# Mutating a nanobody against an anti-sigma factor antagonist

The target was an anti-sigma factor antagonist from Succinivibrionaceae, possibly a single domain of the protein. The site was a mostly helical surface, with hydrophobic side chains flanked by serines and basic residues.

Target sequence: MQVTTSKLENKTLFAIDGRIDATTAPQLENTMLGKTQEASEAVLVDFSNVEYISSAGLRTMLKLAKLCNSKKLALRLFGLKPNVLEVFKVSGFSGIIKINADLNEALSSL

Starting nanobody (VHH, 125 residues): QVQLVESGGGSVQAGGSLRLSCAASGTIFSIYAMGWFRQAPGKEREGVAALNTRTGETYYADSVKGRFTVSLDNAKNTVYLQMNSLKPEDTALYYCAAAHPWLDDPGWYDYVDYWGQGTQVTVSA

Modelled complex:
Amino acid sequence: MQVTTSKLENKTLFAIDGRIDATTAPQLENTMLGKTQEASEAVLVDFSNVEYISSAGLRTMLKLAKLCNSKKLALRLFGLKPNVLEVFKVSGFSGIIKINADLNEALSSL
Amino acid sequence: QVQLVESGGGSVQAGGSLRLSCAASGTIFSIYAMGWFRQAPGKEREGVAALNTRTGETYYADSVKGRFTVSLDNAKNTVYLQMNSLKPEDTALYYCAAAHPWLDDPGWYDYVDYWGQGTQVTVSA
């Protein structure tokens, strides 16, 4: 699992590649929560290369959502594959974290 | 916007049983987790049991496994805690809890969105 951080104007973009499970979630958490401390305006998370997410991954995303809320940052996830989107839906996360189809939709929702 | 009302608490001798009820009302369609916490005098509030309202998946604290059963009546929007083989150390104020997301671990205390007022359970030796 790899995570890359980039800036898009005044927004922070995380791109995740691989599986998000109990063994990879700690690294992802440290990177995203650390970089989000320096973020402004919005945090965008690209899931297009994420094949799998566990409950440990969902907990990491909830921590990110709480941090973004406390800092008044918008949070958008996008590009979720159908199997990953289903995990968010059945766990109730799609109702508390905004998910868009792609980057353009995520940017338009800001 | 969700209200939780507990009932069924009381006093019982060790080895006895009690059944707690928690009726949920309001905007409950967005609740994916319901369950029970307890707090004994001088101790931190701890998770006892939780249930995923969509899948029926359950979770129990190790201290209550095999003795307590959590269940949901969807028609009544009521979650139950059946407590068997009660011990003096089960004495506590029991709280119904609900959260928007389901997380399958006992650490969901920080993600609880709604709390009941609590119902006292006292187990005498």

Residues are numbered sequentially along each chain, without an antibody numbering scheme. All structures and binding outcomes were computed, and none was measured. Each round mutated the parent, meaning the best nanobody so far.

## Round 1: Y32R, L103S, D104P

Binder Tyr32, in CDR1, lay against target Val90, Ser91 and Gly92. In CDR3, Leu103 contacted target Leu58, Arg59 and Phe93, and Asp104 hydrogen-bonded to target Ser55. The model expected binding to fall, and the parent stayed. No reliable pose emerged, so the mutations' effects could not be separated.

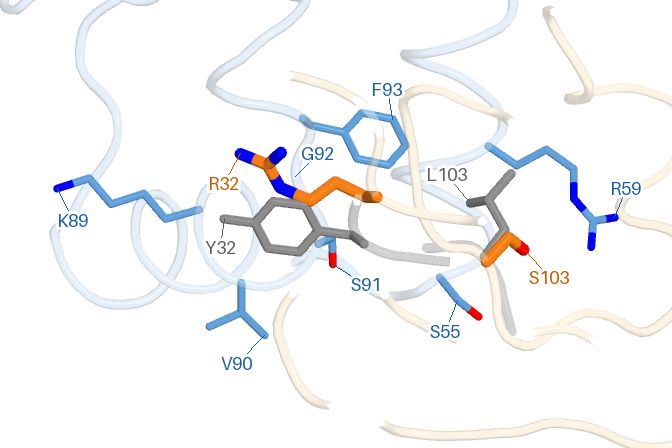
Y32R and L103S near target Arg59, Val90 and Phe93, with old side chains gray, new ones orange and target residues blue. In every panel, a dashed line is a polar contact in that particular model; a bond that most other predictions lack is treated as absent in the text.

## Round 2: Y32L, P101F

Tyr32 was replaced together with CDR3 Pro101, which rested on target Phe93 and Ile96. This variant was predicted to bind more weakly and was dropped. Its placement was uncertain, although both new residues were hydrophobic.

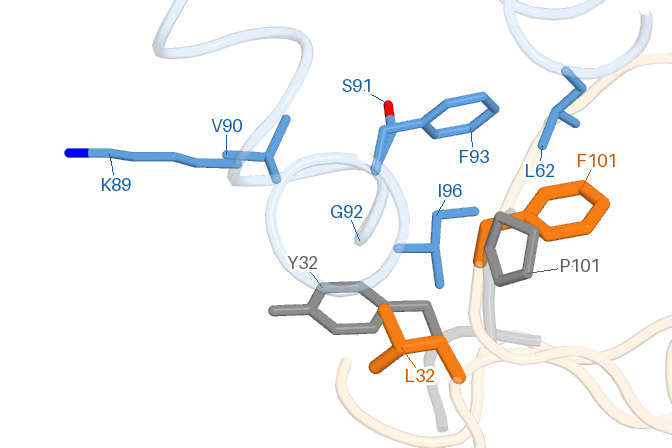
Y32L and P101F near target Val90, Phe93 and Ile96.

## Round 3: L103Q, Y111E

Leu103 sat among largely nonpolar target groups, and CDR3 Tyr111 leaned on target Leu62. The predicted consequence was a loss, leaving the parent unchanged. No dependable pose formed, perhaps because polar side chains covered that surface poorly.

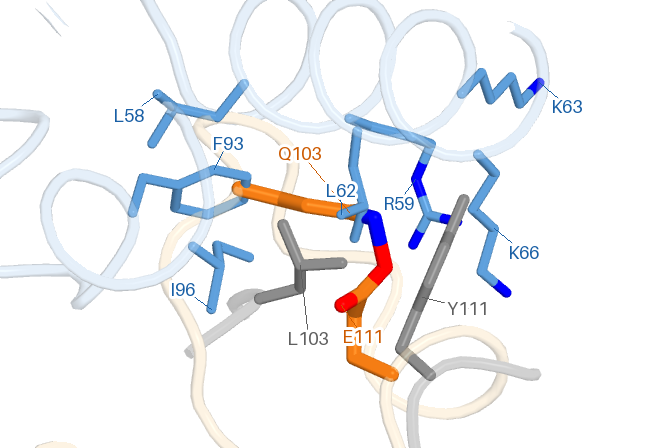
L103Q and Y111E, laid onto the parent's pose, near target Leu58, Leu62 and Phe93.

## Round 4: P101F, W102Y, L103G

These consecutive CDR3 positions met target Phe93 and its surroundings, with Trp102 hydrogen-bonded backbone to backbone with target Ser91. Binding was expected to weaken, and the variant was discarded. The model could not place it confidently; glycine may have removed useful packing and loosened the loop.

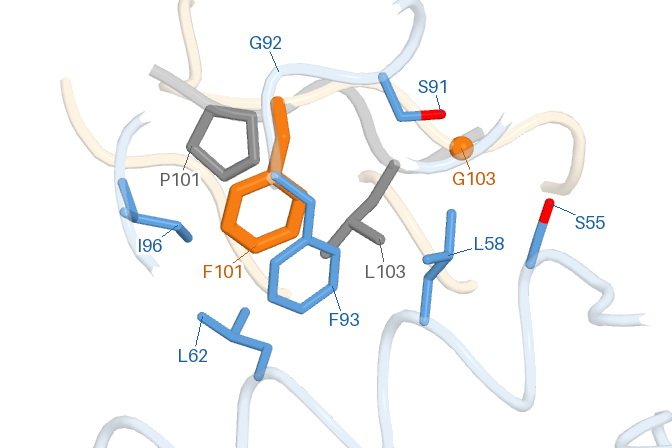
P101F and L103G near target Leu58, Phe93 and Ile96.

## Round 5: D104Y, D105L, Y111T

In CDR3, Asp104 bonded to target Ser55, Asp105 formed a salt bridge with target Arg59, and Tyr111 touched target Leu62. Predicted binding was weaker than the parent's, so nothing was kept. The pose was unresolved, though leucine could not have preserved the salt bridge.

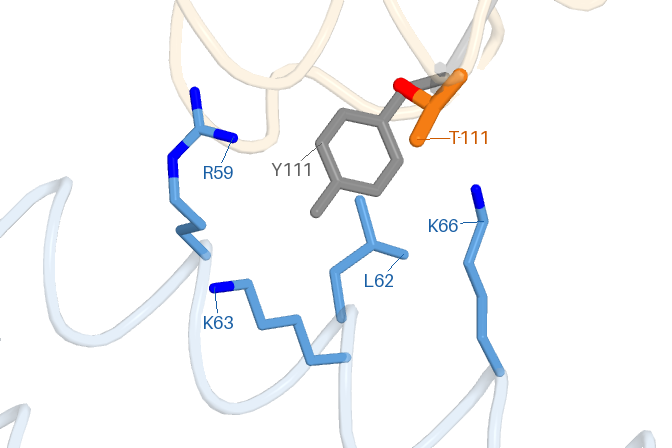
Y111T, laid onto the parent's pose, near target Leu62 and Lys66.

## Round 6: Y32N, P101F

Tyr32 covered target Val90 through Gly92, and Pro101 met target Phe93 and Ile96. The model predicted another loss, again without a trustworthy pose, and the parent stood. Phe101 had recurred in unfavorable variants, but never alone.

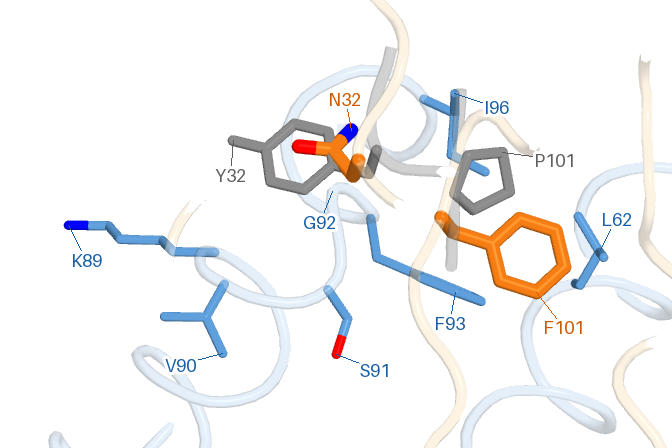
Y32N and P101F near target Val90, Gly92 and Phe93.

## Round 7: P101I, Y111V

Pro101 contacted target Phe93 and Ile96, while Tyr111 contacted target Leu62. The model expected binding to rise sharply, and this variant became the parent.

Ile101 kept proline's partners and reached Leu62, which Val111 only grazed. Binder Thr55, in CDR2, gained contact with target Val90, and the backbones of binder Asp104 and Gly107 bonded to target Ser55 and Arg59, respectively. Binder His100 left target Ile96, and Leu103 left Arg59. Isoleucine plausibly filled the hydrophobic patch better, but neither mutation was tested alone.

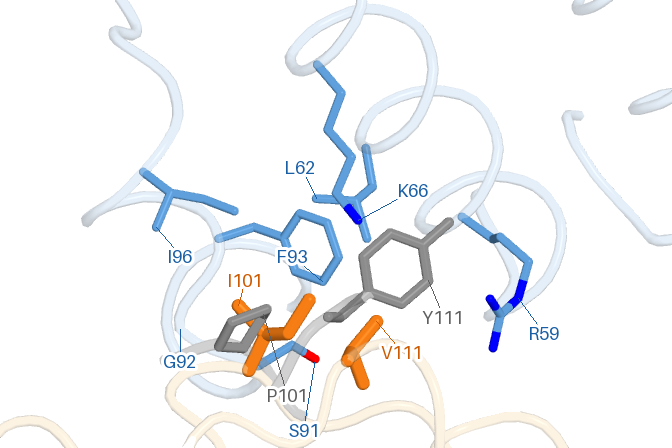
P101I and Y111V near target Leu62, Phe93 and Ile96.

## Round 8: Y32K, G107D

Tyr32 still covered target Val90 through Gly92, and CDR3 Gly107 made its backbone bond to target Arg59. This variant was predicted to bind far more weakly and was rejected. With no credible pose, neither new charge could be singled out.

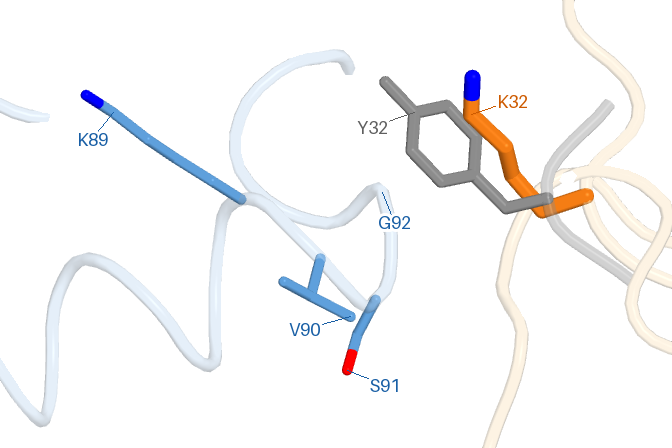
Y32K near target Lys89, Val90, Ser91 and Gly92.

## Round 9: D104P

Asp104 hydrogen-bonded to target Ser55 through its side chain and backbone. The predicted consequence was a gain, and Pro104 was carried forward. Proline gave up those bonds and only brushed Ser55, while binder Leu103 regained target Arg59. The ring may have stiffened CDR3 in a shape that suited the site.

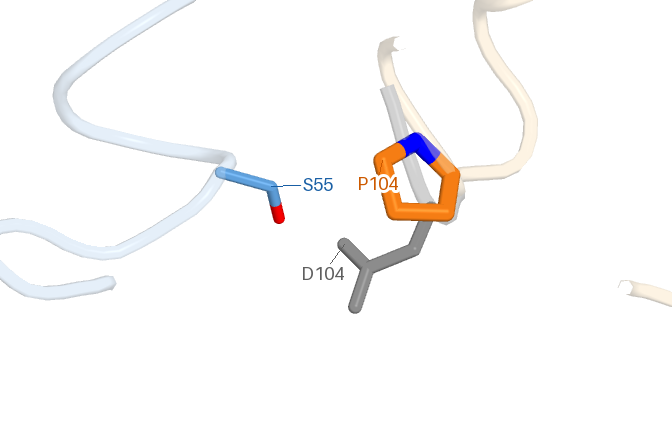
D104P beside target Ser55.

## Round 10: W102Y

Trp102 lay against target Ser91 and shared a backbone hydrogen bond with it. Binding was expected to hold about steady, so the parent remained. Tyr102 kept the bond but lost the packing, suggesting that the backbone mattered more than the large ring.

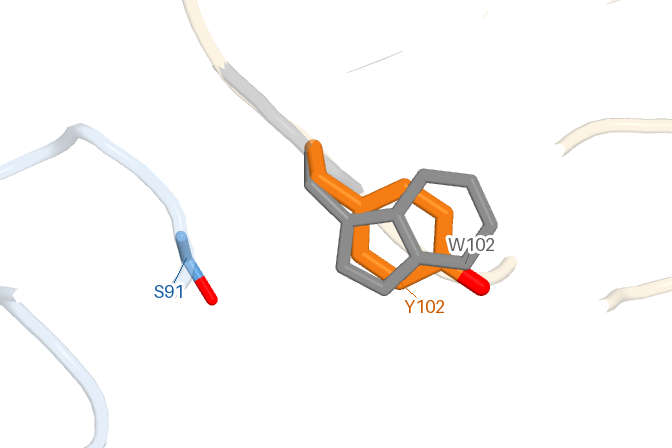
W102Y beside target Ser91.

## Round 11: I101F

Ile101 nestled against target Leu62, Gly92, Phe93 and Ile96. The variant was predicted to bind more weakly, and isoleucine stayed. Phe101 reached the same residues, but binder Leu103 and Asp105 lost their packing and salt bridge with target Arg59. The bulkier ring probably displaced the loop, consistent with the earlier Phe101 variants.

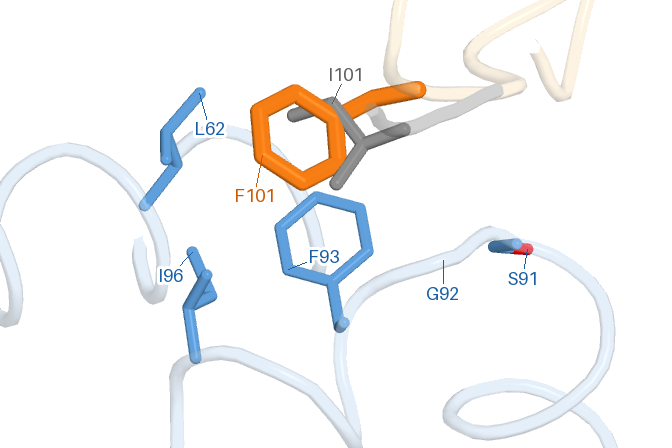
I101F near target Leu62, Gly92, Phe93 and Ile96.

## Round 12: F29S, W102Y, Y109V

Phe29 in CDR1 and Tyr109 in CDR3 had no persistent target contact, while Trp102 met target Ser91. The model predicted a gain, and all three mutations entered the parent. Ser29 and Val109 made no lasting contact either, and Tyr102 kept the backbone bond. The contacts did not explain the gain; since W102Y alone was neutral, an indirect effect involving the other mutations seemed likely.

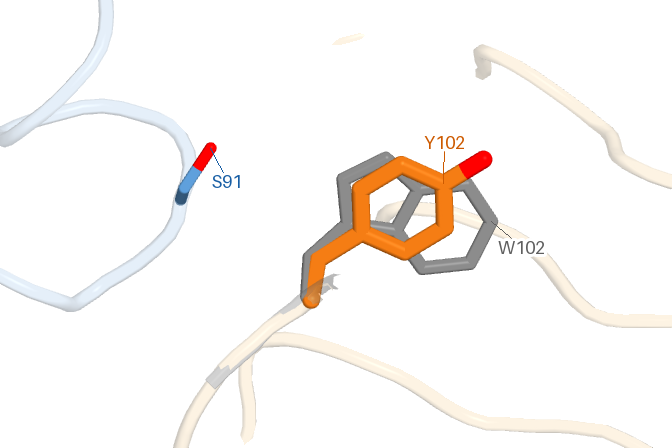
W102Y beside target Ser91.

## Round 13: R54N, D110K

CDR2 Arg54 skimmed target Val90, and CDR3 Asp110 lightly touched target Arg59 and Lys66. Binding was expected to fall steeply, and the parent was retained. No reliable pose was found. Lys110 may have been repelled by its basic neighbors on the target, though R54N could also have contributed.

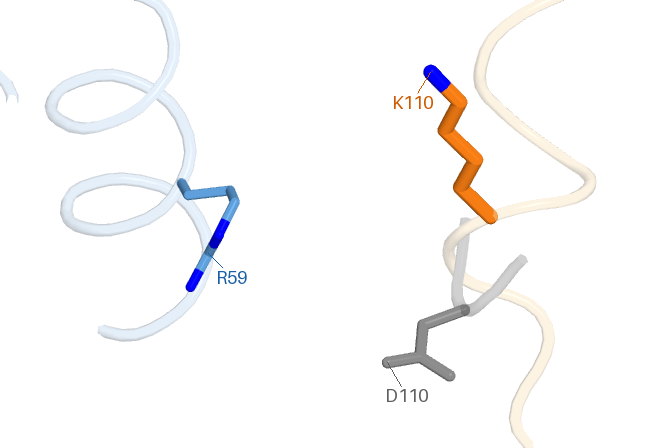
D110K near target Arg59.

## Round 14: G107F

Gly107 bonded through its backbone to target Arg59. This variant was predicted to bind more weakly and was set aside. Phe107 lost the bond and scarcely reached Arg59. Glycine's small size or flexibility may have suited this stretch of the loop.

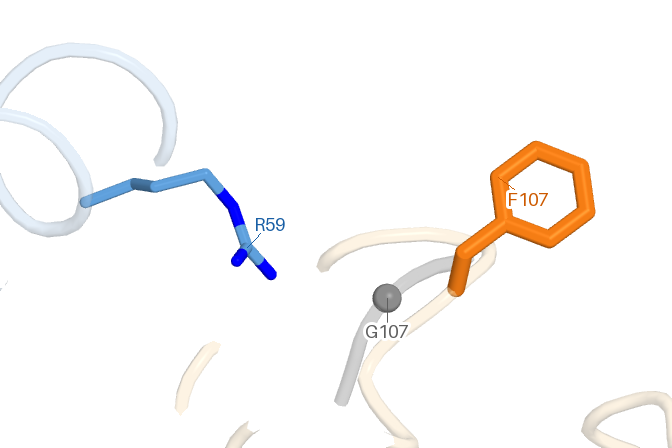
G107F beside target Arg59.

## Round 15: Y32F, T55H

Binder Tyr32 covered target Val90 through Gly92, and binder Thr55 also touched Val90. The predicted consequence was a large loss, so neither mutation was kept. Both replacements retained those contacts, while binder Pro104 lost its packing against target Ser55. That small change did not account for the drop.

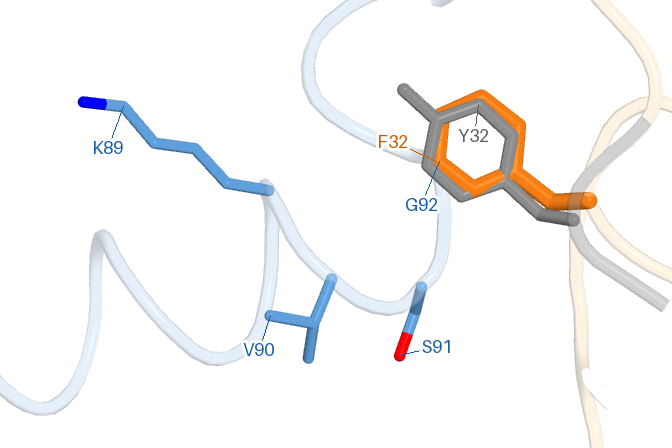
Y32F near target Val90, Ser91 and Gly92.

## Round 16: L103S

Leu103 was seated against target Ser55, Leu58, Arg59 and Phe93. The model expected binding to fall sharply, and leucine was retained.

Ser103 merely grazed Ser55 and Arg59. Binder Asp105 gained a hydrogen bond to Ser55, but Ile101 left target Gly92, Pro104 left Ser55, and Gly107 lost its bond to Arg59. Leucine appeared to anchor the loop, which also fit the earlier losses with serine, glutamine and glycine here.

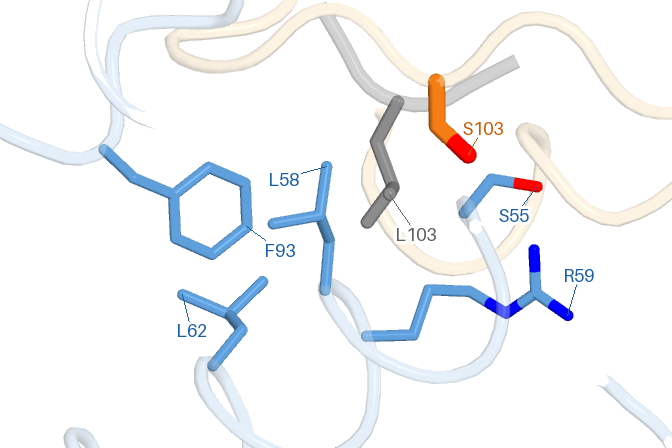
L103S near target Ser55, Leu58, Arg59 and Phe93.

## Round 17: T55F, G107Q

Binder Thr55 touched target Val90, and Gly107 bonded to target Arg59. Predicted binding was far weaker, and the parent stayed.

Both interactions survived. Binder Tyr102 added a backbone bond to target Ser91, Asp110 settled against Arg59, and Val111 met target Leu62. However, Ile101 lost target Gly92 and Leu103 lost target Phe93. The added peripheral contacts apparently could not offset poorer central packing, though the responsible mutation remained unknown.

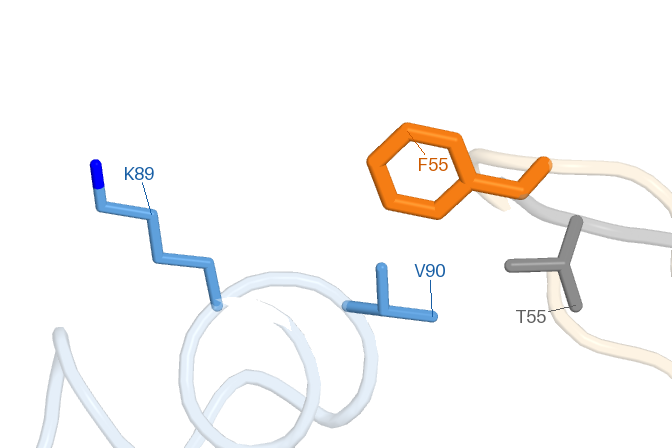
T55F near target Lys89 and Val90.

## The best design

The round 12 nanobody, carrying F29S, P101I, W102Y, D104P, Y109V and Y111V, was the best overall. It had a confidently modeled interface and was predicted to bind far more strongly than the start.

Final sequence: QVQLVESGGGSVQAGGSLRLSCAASGTISSIYAMGWFRQAPGKEREGVAALNTRTGETYYADSVKGRFTVSLDNAKNTVYLQMNSLKPEDTALYYCAAAHIYLPDPGWVDVVDYWGQGTQVTVSA

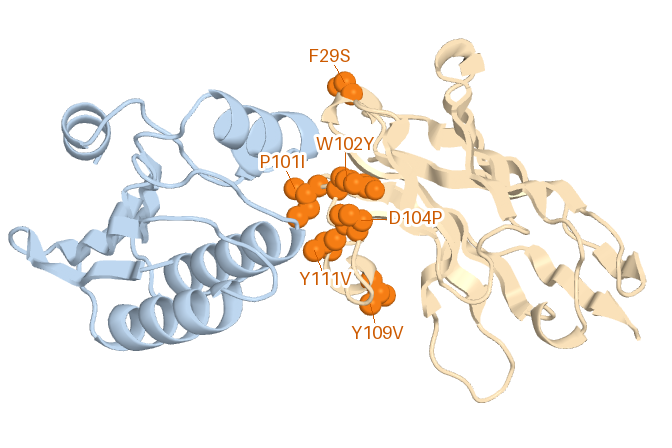
The final complex, with the target pale blue, the binder pale orange and side chains that differ from the start as orange spheres.

## What this target wants

The predictions favored aliphatic side chains at the center of the interface: binder Ile101 against target Leu62, Phe93 and Ile96, and Leu103 against target Leu58, Arg59 and Phe93. Around them, they favored a backbone bond from position 102 to target Ser91, with either tryptophan or tyrosine, and a rigid Pro104 beside target Ser55. The best model held target Arg59 through an Asp105 salt bridge and the Gly107 backbone.

Binder Tyr32 and Thr55 covered target Val90, whose backbone hydrogen-bonded to binder Asn52. Every variant replacing Tyr32 or Thr55 was predicted to bind more weakly, but each carried other mutations.

The clearest things to avoid were phenylalanine at 101 or 107 and a small polar residue at 103. More tentatively, the predictions disfavored large rings at binder position 55 and positive charge at 110, near target Arg59 and Lys66.